Nanobody variants against a YcfA family protein

The target is a YcfA family protein from Cyanophyceae.

Target sequence: MGKLSKLVKYLLSRPPEARFEEISYVLEAFGYQETRVRGSHHAFENEQGEVIIIPKKGGKKVKRTYIEETIRLLDLENWQDEN

Starting nanobody (VHH), numbered sequentially along the chain: EVQLVESGGGVVQPGGSLRLSCAASGFTISDYNMHWVRQAPGKGPEWVSSIFVVGGYLLYADSVKGRFTISRDNSKNTLYLQMNSLRPEDTALYYCARTESGIRQNLRDHSQYDYSSQGTLVTVSS

The two are predicted to dock like this:
């Protein structure tokens, strides 16, 4: 099981918090790029115009609410690990 | 009754500036994600800019970055689009639109607006 598959499984467990780098890695693997940071808010956008704004708690963490929005954006429950 | 009424369109030469206004009634503008959209003659809608409830975050289409500025004045319940360095390709009907507050948005899905204004024509020509 590769790093992406492990992180997706972790996010699907809906932890109370995740590290911002974990959210960023998954978003980037799904074709999103961080476009601009404004204060603690980080916007990610793909080429199709889908946008999600991720508030960073304490400069490091992302709360469960935003983990759940990432799951919904990327449809992670229906994502299949080809391995 | 929710209404969005825009103004500020007109004819301007290339390199000129215009400021569009969108006055909201029936709701508090800072409680919703707000958008500017344009539609050139014979073409489909094109997203231009947004201001989000979360963090007051501002987004711009690549075609207008550095030239257009979205803002709002909560005391006047009004959304603005300052358009500088205008080009002929900016010629379009400009309208404002509202969506529910949220941290996710498809900027290319124009069917998701629950309210939009009728539009104001901006013509950029010599």
């Amino acid at each position: 099981m590769g790093k992406l598959s492990k992180l997706v499984k972790y996010l699907l467990s809906r932890p109370p918090e995740a590290r911002f780098e974990e959210i960023s890695y998954v978003l980037e693997a799904f074709g999103y790029q961080e476009t601009r940071v404004r204060g603690s808010h980080h916007a990610f956008e793909n080429e199709q115009g889908e946008v999600i704004i991720i508030p960073k708690k304490g400069g490091k963490k992302v709360k469960r609410t935003y983990i759940e929005e990432t799951i919904r954006l990327l449809d992670l429950e229906n994502w299949q690990d080809e391995n | 009754e929710v209404q969005l009424v825009e103004s500020g369109g007109g004819v301007v030469q290339p390199g000129g500036s215009l400021r569009l206004s969108c006055a909201a009634s029936g709701f508090t503008i800072s409680d919703y994600n707000m958008h500017w959209v344009r539609q050139a003659p014979g073409k489909g809608p094109e997203w231009v800019s947004s201001i989000f409830v979360v963090g007051g975050y501002l987004l711009y289409a690549d075609s207008v970055k550095g030239r257009f500025t979205i803002s709002r004045d909560n005391s006047k319940n009004t959304l603005y689009l300052q358009m500088n360095s205008l080009r002929p390709e900016d010629t379009a009907l400009y309208y404002c639109a509202r969506t529910e507050s949220g941290i996710r948005q498809n900027l290319r899905d124009h069917s998701q607006y629950d309210y939009s204004s009728q539009g104001t024509l901006v013509t950029v020509s010599s």

All structures here, and all verdicts on whether binding goes up, goes down or holds steady, are computed rather than measured.

1. Y57F. Binder Tyr57 lies against target Arg36, Arg38, His41, Ala43 and Ile53 and hydrogen-bonds to the Arg36 backbone. The replacement is predicted to be beneficial and becomes the template, the best design so far. Phe57 gives up the hydrogen bond but keeps the packing, which suggests that the ring matters here and the hydroxyl does not repay the cost of burial.

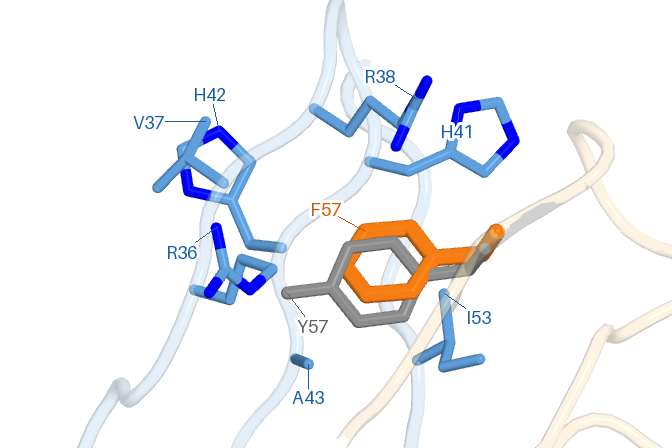
Y57F, with the old side chain gray, the new one orange, and target residues including Arg36, Arg38, His41 and Ile53 blue. Only one of the repeated predictions is pictured each time, with dashes for its possible hydrogen bonds; some don't hold up in repeat predictions, and the text doesn't count them.

2. Q105R. Binder Gln105 makes a backbone-to-backbone hydrogen bond with target Val51. The result is a large predicted loss. The variant cannot be placed reliably on the target, so there are no contacts to explain why.

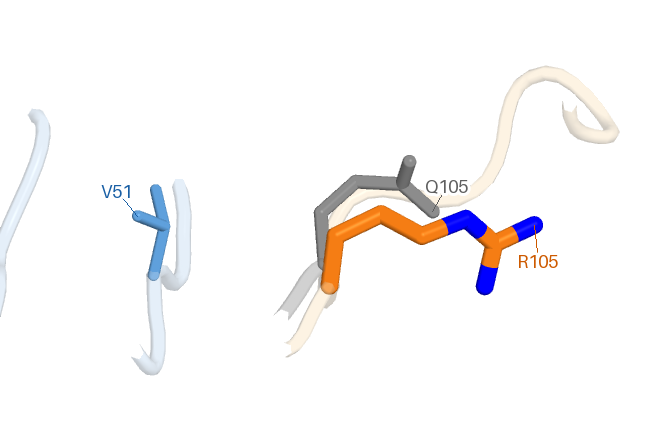
Q105R beside target Val51.

3. V54N. In the template, binder Val54 rests on target Ile53. Asparagine is predicted to weaken binding. No dependable binding geometry emerges, but a polar amide is plausibly a poor partner for an isoleucine side chain.

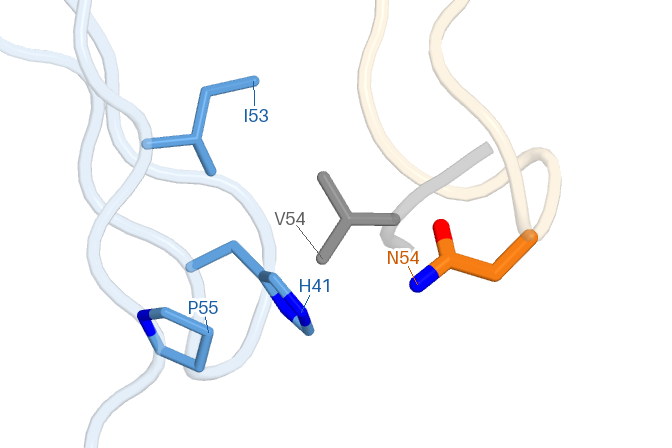
V54N laid onto the earlier design's pose, near target His41, Ile53 and Pro55.

4. V54L. This replaces the same binder valine, next to target Ile53, with a longer aliphatic residue. It is predicted to be neutral, and the template keeps valine. Leu54 reaches target His41 and Pro55 as well as Ile53, and binder Leu59 meets target Arg36, but the added contact brings no evident advantage.

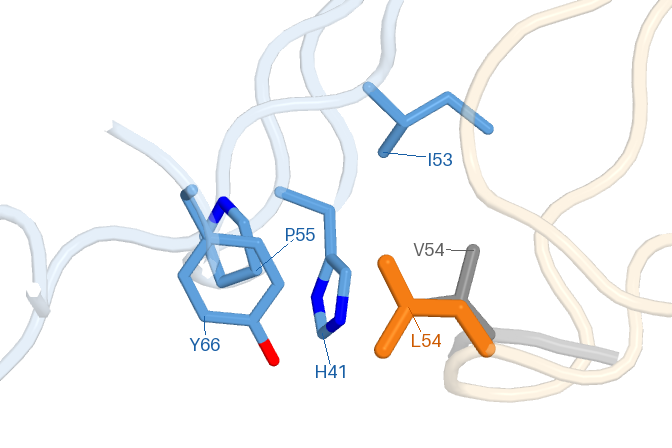
V54L with target His41, Ile53, Pro55 and Tyr66.

5. R104Y. Binder Arg104 forms a salt bridge with target Glu69 and also lies along target Ile52 and Leu73. The modelled interface improves greatly, and Tyr104 is carried forward. It packs against target Glu50 and Leu73 and hydrogen-bonds to Glu50, while binder Asn106 loses its own bond to that glutamate. Elsewhere, binder Ile103 reaches Leu73, and binder Leu59 and the Tyr60 backbone engage target Arg36. A rigid ring with a polar tip may suit this partly hydrophobic, partly acidic patch better than a flexible charged chain.

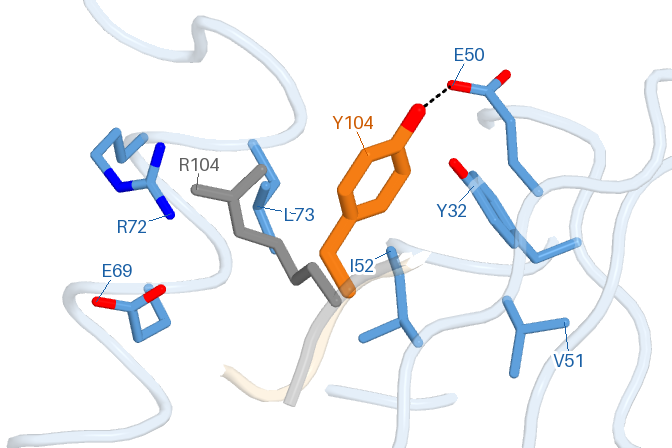
R104Y among target Glu50, Ile52, Glu69 and Leu73.

6. V54N. With Tyr104 in place, binder Val54 touches target Ile53 and Pro55. The predicted loss is large. Asn54 only grazes target His41 and Ile53, consistent with a hydrophobic contact being surrendered without a hydrogen bond in return.

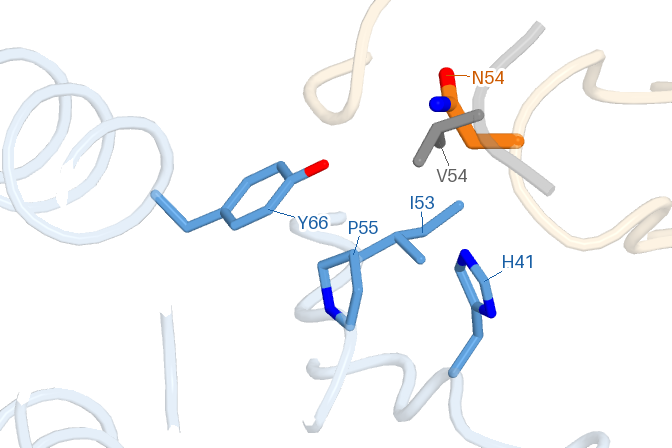
V54N near target His41, Ile53 and Pro55.

7. V54T. Threonine keeps the branched shape of binder Val54, which sits against target Ile53 and Pro55, but swaps a methyl for a hydroxyl. This is predicted to be deleterious. Thr54 makes only glancing contact with target His41 and Pro55. Since the size hardly changes, polarity is the likely problem.

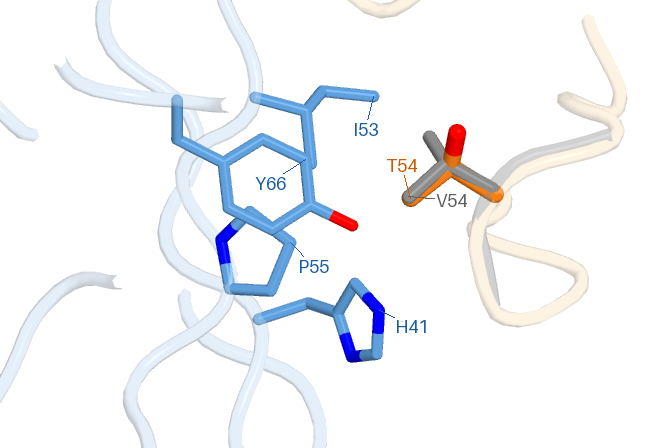
V54T beside target His41, Ile53 and Pro55.

8. F52I. Binder Phe52 leans on target Ile53. The replacement gives a predicted gain and enters the template. Binder Ile52 keeps that contact, and the binder's Gly55 backbone gains a hydrogen bond to target Arg38. The binder also loses the Tyr60 bond to target Arg36, along with the packing of Leu59 against target Val51 and of Ile103 against target Ile52. A smaller side chain may let the neighbouring loop settle differently, though these mixed changes give no clear explanation.

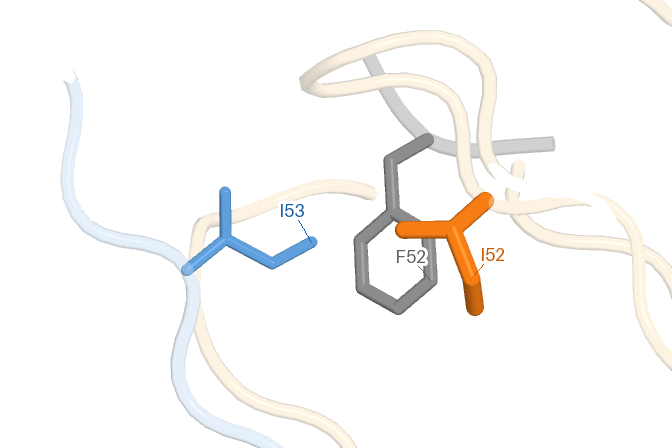
F52I next to target Ile53.

9. I52L/G55F/L58T/I103Y. Binder Ile52 touches target Ile53, the Gly55 backbone bonds to target Arg38, and Leu58 brushes target Arg36. Binder Ile103 pairs with the backbone of target Ile53 and nestles among Ile53, Tyr66, Glu69 and Leu73. The modelled interface deteriorates sharply. Leu52 scarcely reaches Ile53, Phe55 lies on target Arg38 and His41, and the Thr58 backbone bonds to Arg36. Tyr103 keeps the backbone pairing but exchanges Glu69 and Leu73 for target Pro55. This design alone cannot apportion the blame.

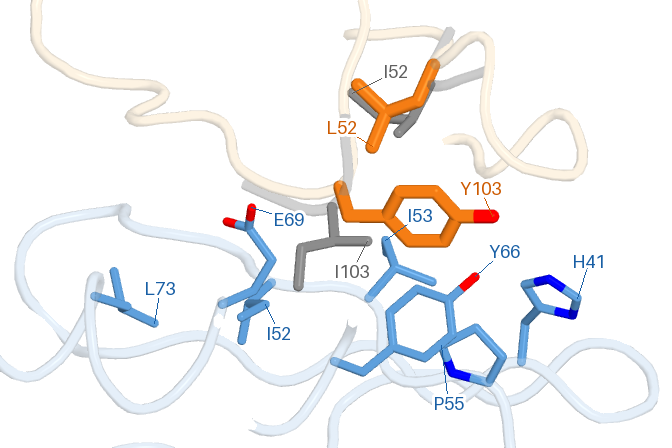
I103Y and I52L with target Ile53, Pro55, Tyr66, Glu69 and Leu73.

10. F57S. Binder Phe57 is surrounded by target Arg36, Val37, Arg38, His41, Ala43 and Ile53. Serine is predicted to weaken binding severely. The model finds no trustworthy arrangement for the complex, probably because so small a residue leaves the ring's space unfilled.

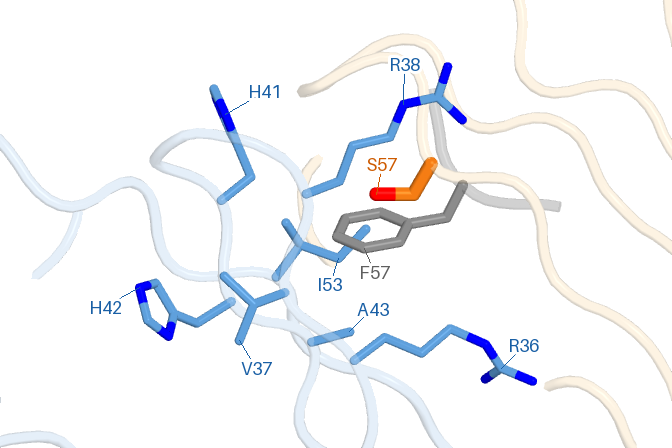
F57S amid target Arg36, Val37, Arg38, His41, Ala43 and Ile53.

11. I103Y. Binder Ile103, now replaced alone, spans target Ile53 on a strand and the helical residues Tyr66, Glu69 and Leu73. The outcome is a predicted loss. Tyr103 retains the backbone bond and touches target Ile53, Pro55 and Tyr66, but leaves Glu69 and Leu73, while binder Ile52 comes off Ile53. The ring seems to fit between strand and helix less well than isoleucine.

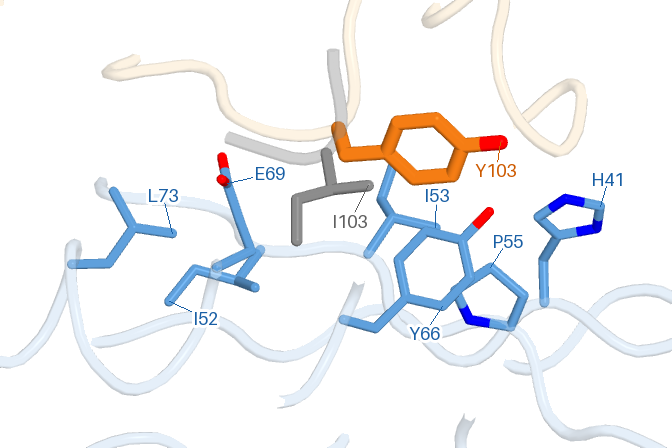
I103Y with target Ile53, Pro55, Tyr66, Glu69 and Leu73.

12. F57N. A short amide replaces the binder ring that covers target Arg36 to Arg38, His41, Ala43 and Ile53. It is predicted to be strongly deleterious. As with serine, the binder has no reliable placement, which again points to a need for a broad nonpolar surface.

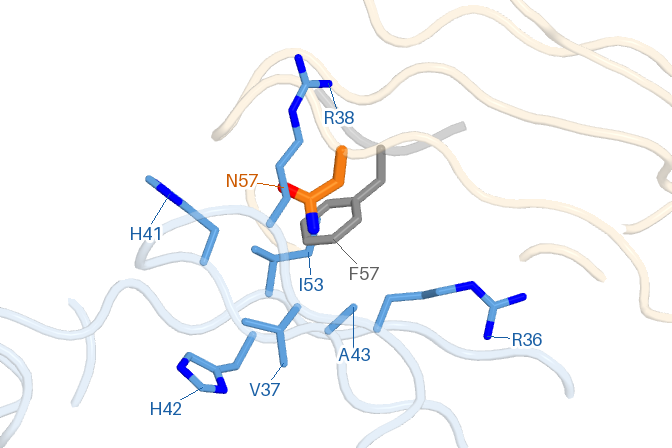
F57N among target Arg36, Arg38, His41, Ala43 and Ile53.

13. I29F/I52L/L59F/R108Y. Binder Ile29 has no consistent target contact, Ile52 rests on target Ile53, and Leu59 skims target Arg36, Glu45 and Val51. Binder Arg108 lies over target Gln48 and Gly49 and bonds to the Glu47 backbone. Together the replacements are predicted to strengthen binding, and all join the template. Phe59 packs against the residues that leucine only skimmed, and the binder's Leu58 backbone bonds to Arg36. Tyr108 stays on Gln48 and Gly49 without the Glu47 bond, Leu52 lightly touches Val51 and Ile53, and Phe29 still lacks a steady contact. Fuller packing at 59 is a plausible contributor, but no replacement is isolated.

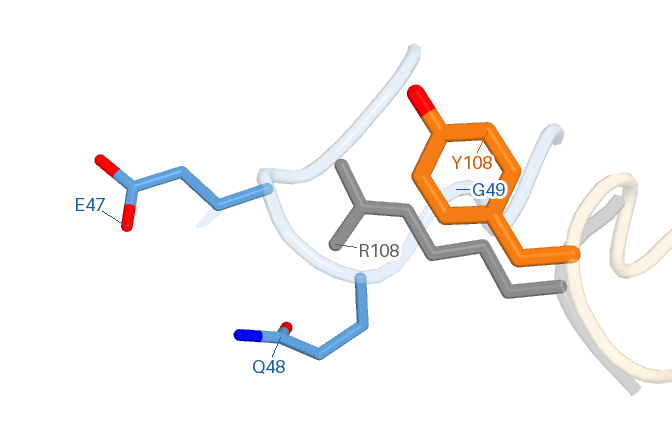
R108Y beside target Glu47, Gln48 and Gly49.

14. G55S. Binder Gly55 hydrogen-bonds through its backbone to target Arg38. With serine, the modelled interface deteriorates. Ser55 keeps that bond, packs against Arg38 and target His41, and adds a hydrogen bond to His41, so the contacts do not account for the loss. The loop may prefer glycine's backbone freedom, or the new approach of binder Lys65 to the likewise positive target Arg36 may carry a cost.

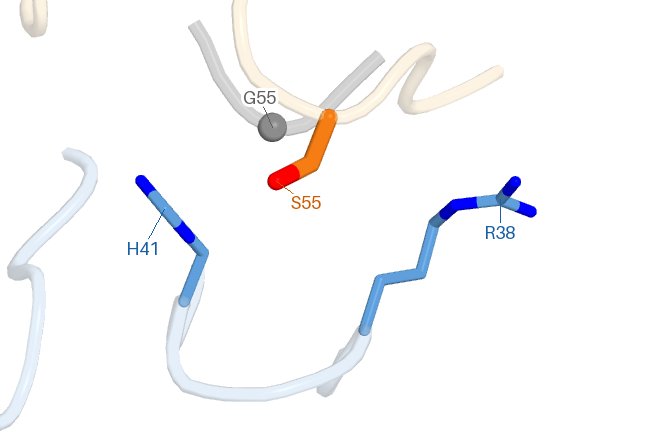
G55S with target Arg38 and His41.

15. Q105R. In the present template, binder Gln105 still pairs with the backbone of target Val51. Arginine once more brings a large predicted loss. This time the complex can be modelled and the backbone bond survives, leaving the penalty unexplained by the contacts.

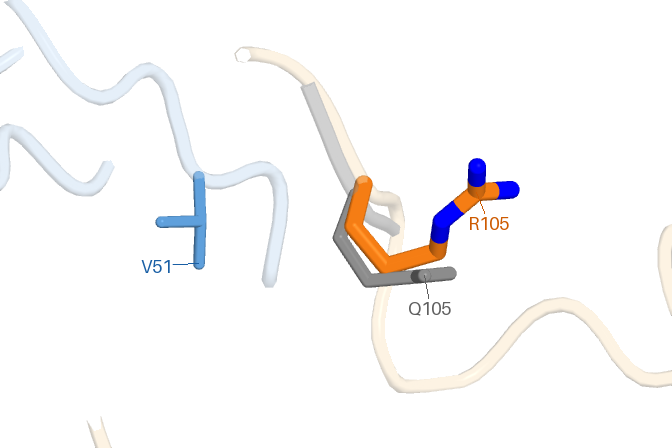
Q105R next to target Val51.

16. G55F/L58T/F59L/Y108K. The backbones of binder Gly55 and Leu58 bond to target Arg38 and Arg36, respectively. Binder Phe59 covers target Arg36, Glu45 and Val51, and Tyr108 covers target Gln48 and Gly49. The combination is predicted to be highly deleterious. No credible pose results. Removing two contacting rings and the loop glycine could each hurt, but their effects cannot be separated.

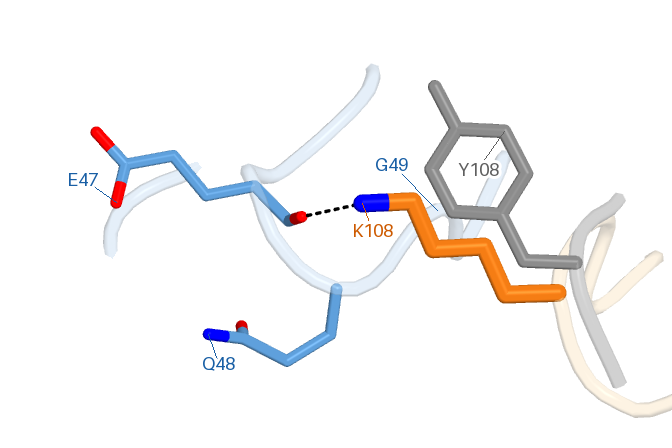
Y108K near target Glu47, Gln48 and Gly49.

17. F57Q. Binder Phe57 still fills the site formed by target Arg36, Val37, Arg38, His41, Ala43 and Ile53. Glutamine is predicted to weaken binding. Gln57 bonds to the His41 backbone but packs only against Arg36 and Ile53, and the bond to Arg38 shifts from binder Gly55 to Gly56. Its length may preserve some of the ring's packing, which would fit the heavier losses with serine and asparagine on the previous template.

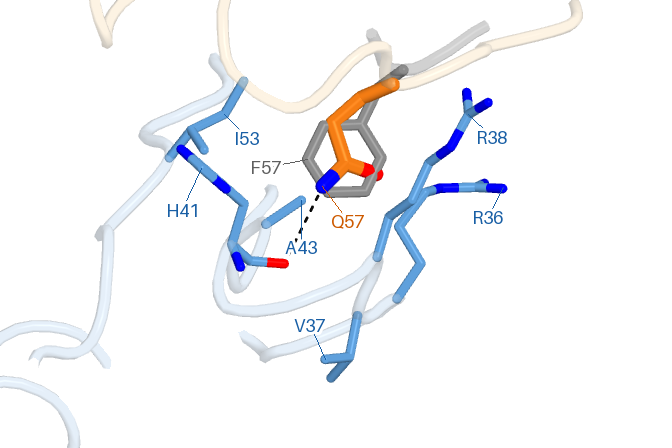
F57Q with target Arg36, Arg38, His41 and Ile53.

18. Q105I. Binder Gln105, which holds target Val51 through its backbone, becomes a branched hydrophobic residue. Predicted binding is essentially unchanged, so the template keeps glutamine. Ile105 preserves the bond and adds packing against Val51. The position apparently does not need the amide, although it tolerates arginine poorly.

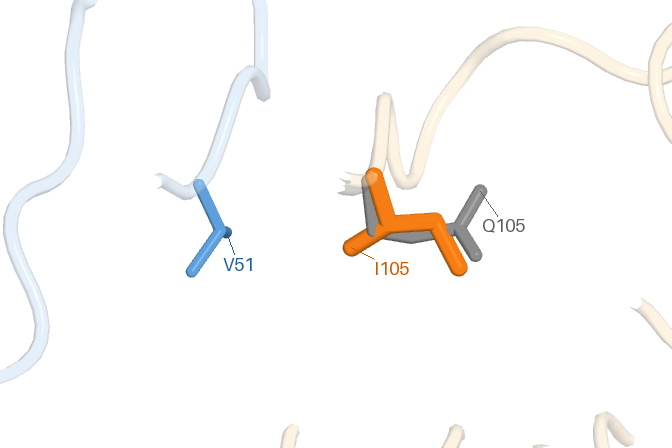
Q105I beside target Val51.

19. V54I. Binder Val54, in contact with target Ile53, grows by one carbon. The replacement is predicted to be neutral and is not kept. Ile54 touches target His41 as well as Ile53. As with leucine, staying hydrophobic seems to matter more than extra reach.

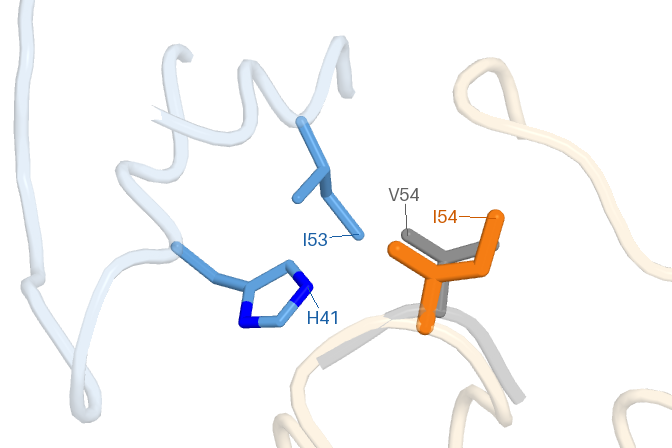
V54I with target His41 and Ile53.

The best design overall is design 13, which differs from the start by I29F/F52L/Y57F/L59F/R104Y/R108Y. It shows a large predicted gain over the starting nanobody, and its interface is modelled with confidence.

Final sequence: EVQLVESGGGVVQPGGSLRLSCAASGFTFSDYNMHWVRQAPGKGPEWVSSILVVGGFLFYADSVKGRFTISRDNSKNTLYLQMNSLRPEDTALYYCARTESGIYQNLYDHSQYDYSSQGTLVTVSS

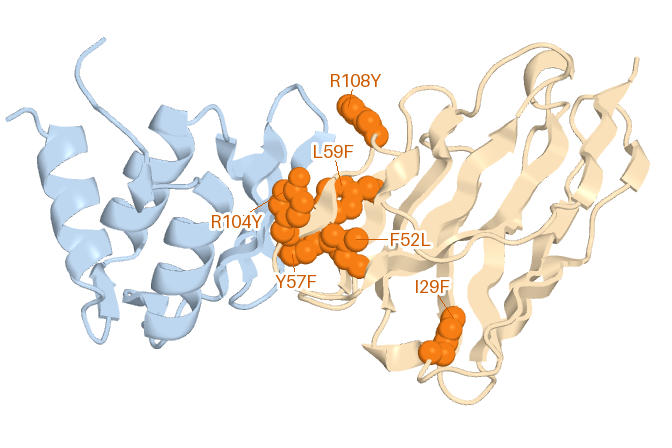
The final complex, with the target pale blue, the binder pale orange and side chains that differ from the start as orange spheres.

The predictions favor a binder that combines backbone pairing with well-fitted hydrophobic side chains. Binder residues 103, 105 and 107 bond to the backbones of target Ile53, Val51 and Gly49. Along that stretch, isoleucine is preferred to tyrosine at 103, where it bridges strand and helix. At 104, tyrosine against target Glu50 and Leu73 is much preferred to a salt-bridging arginine. Position 105 accepts glutamine or isoleucine.

On the binder's other contact loop, the predictions favor phenylalanine at 57, set among target Arg36, Arg38, His41 and Ile53, with valine, leucine or isoleucine at 54 and glycine at 55. Isoleucine outperforms phenylalanine at binder position 52, whereas Leu52, Phe59, Tyr108 and Phe29 are supported only as a group. The things to avoid are polar residues at 54, small or polar substitutes for the ring at 57, serine at 55, tyrosine at 103 and arginine at 105.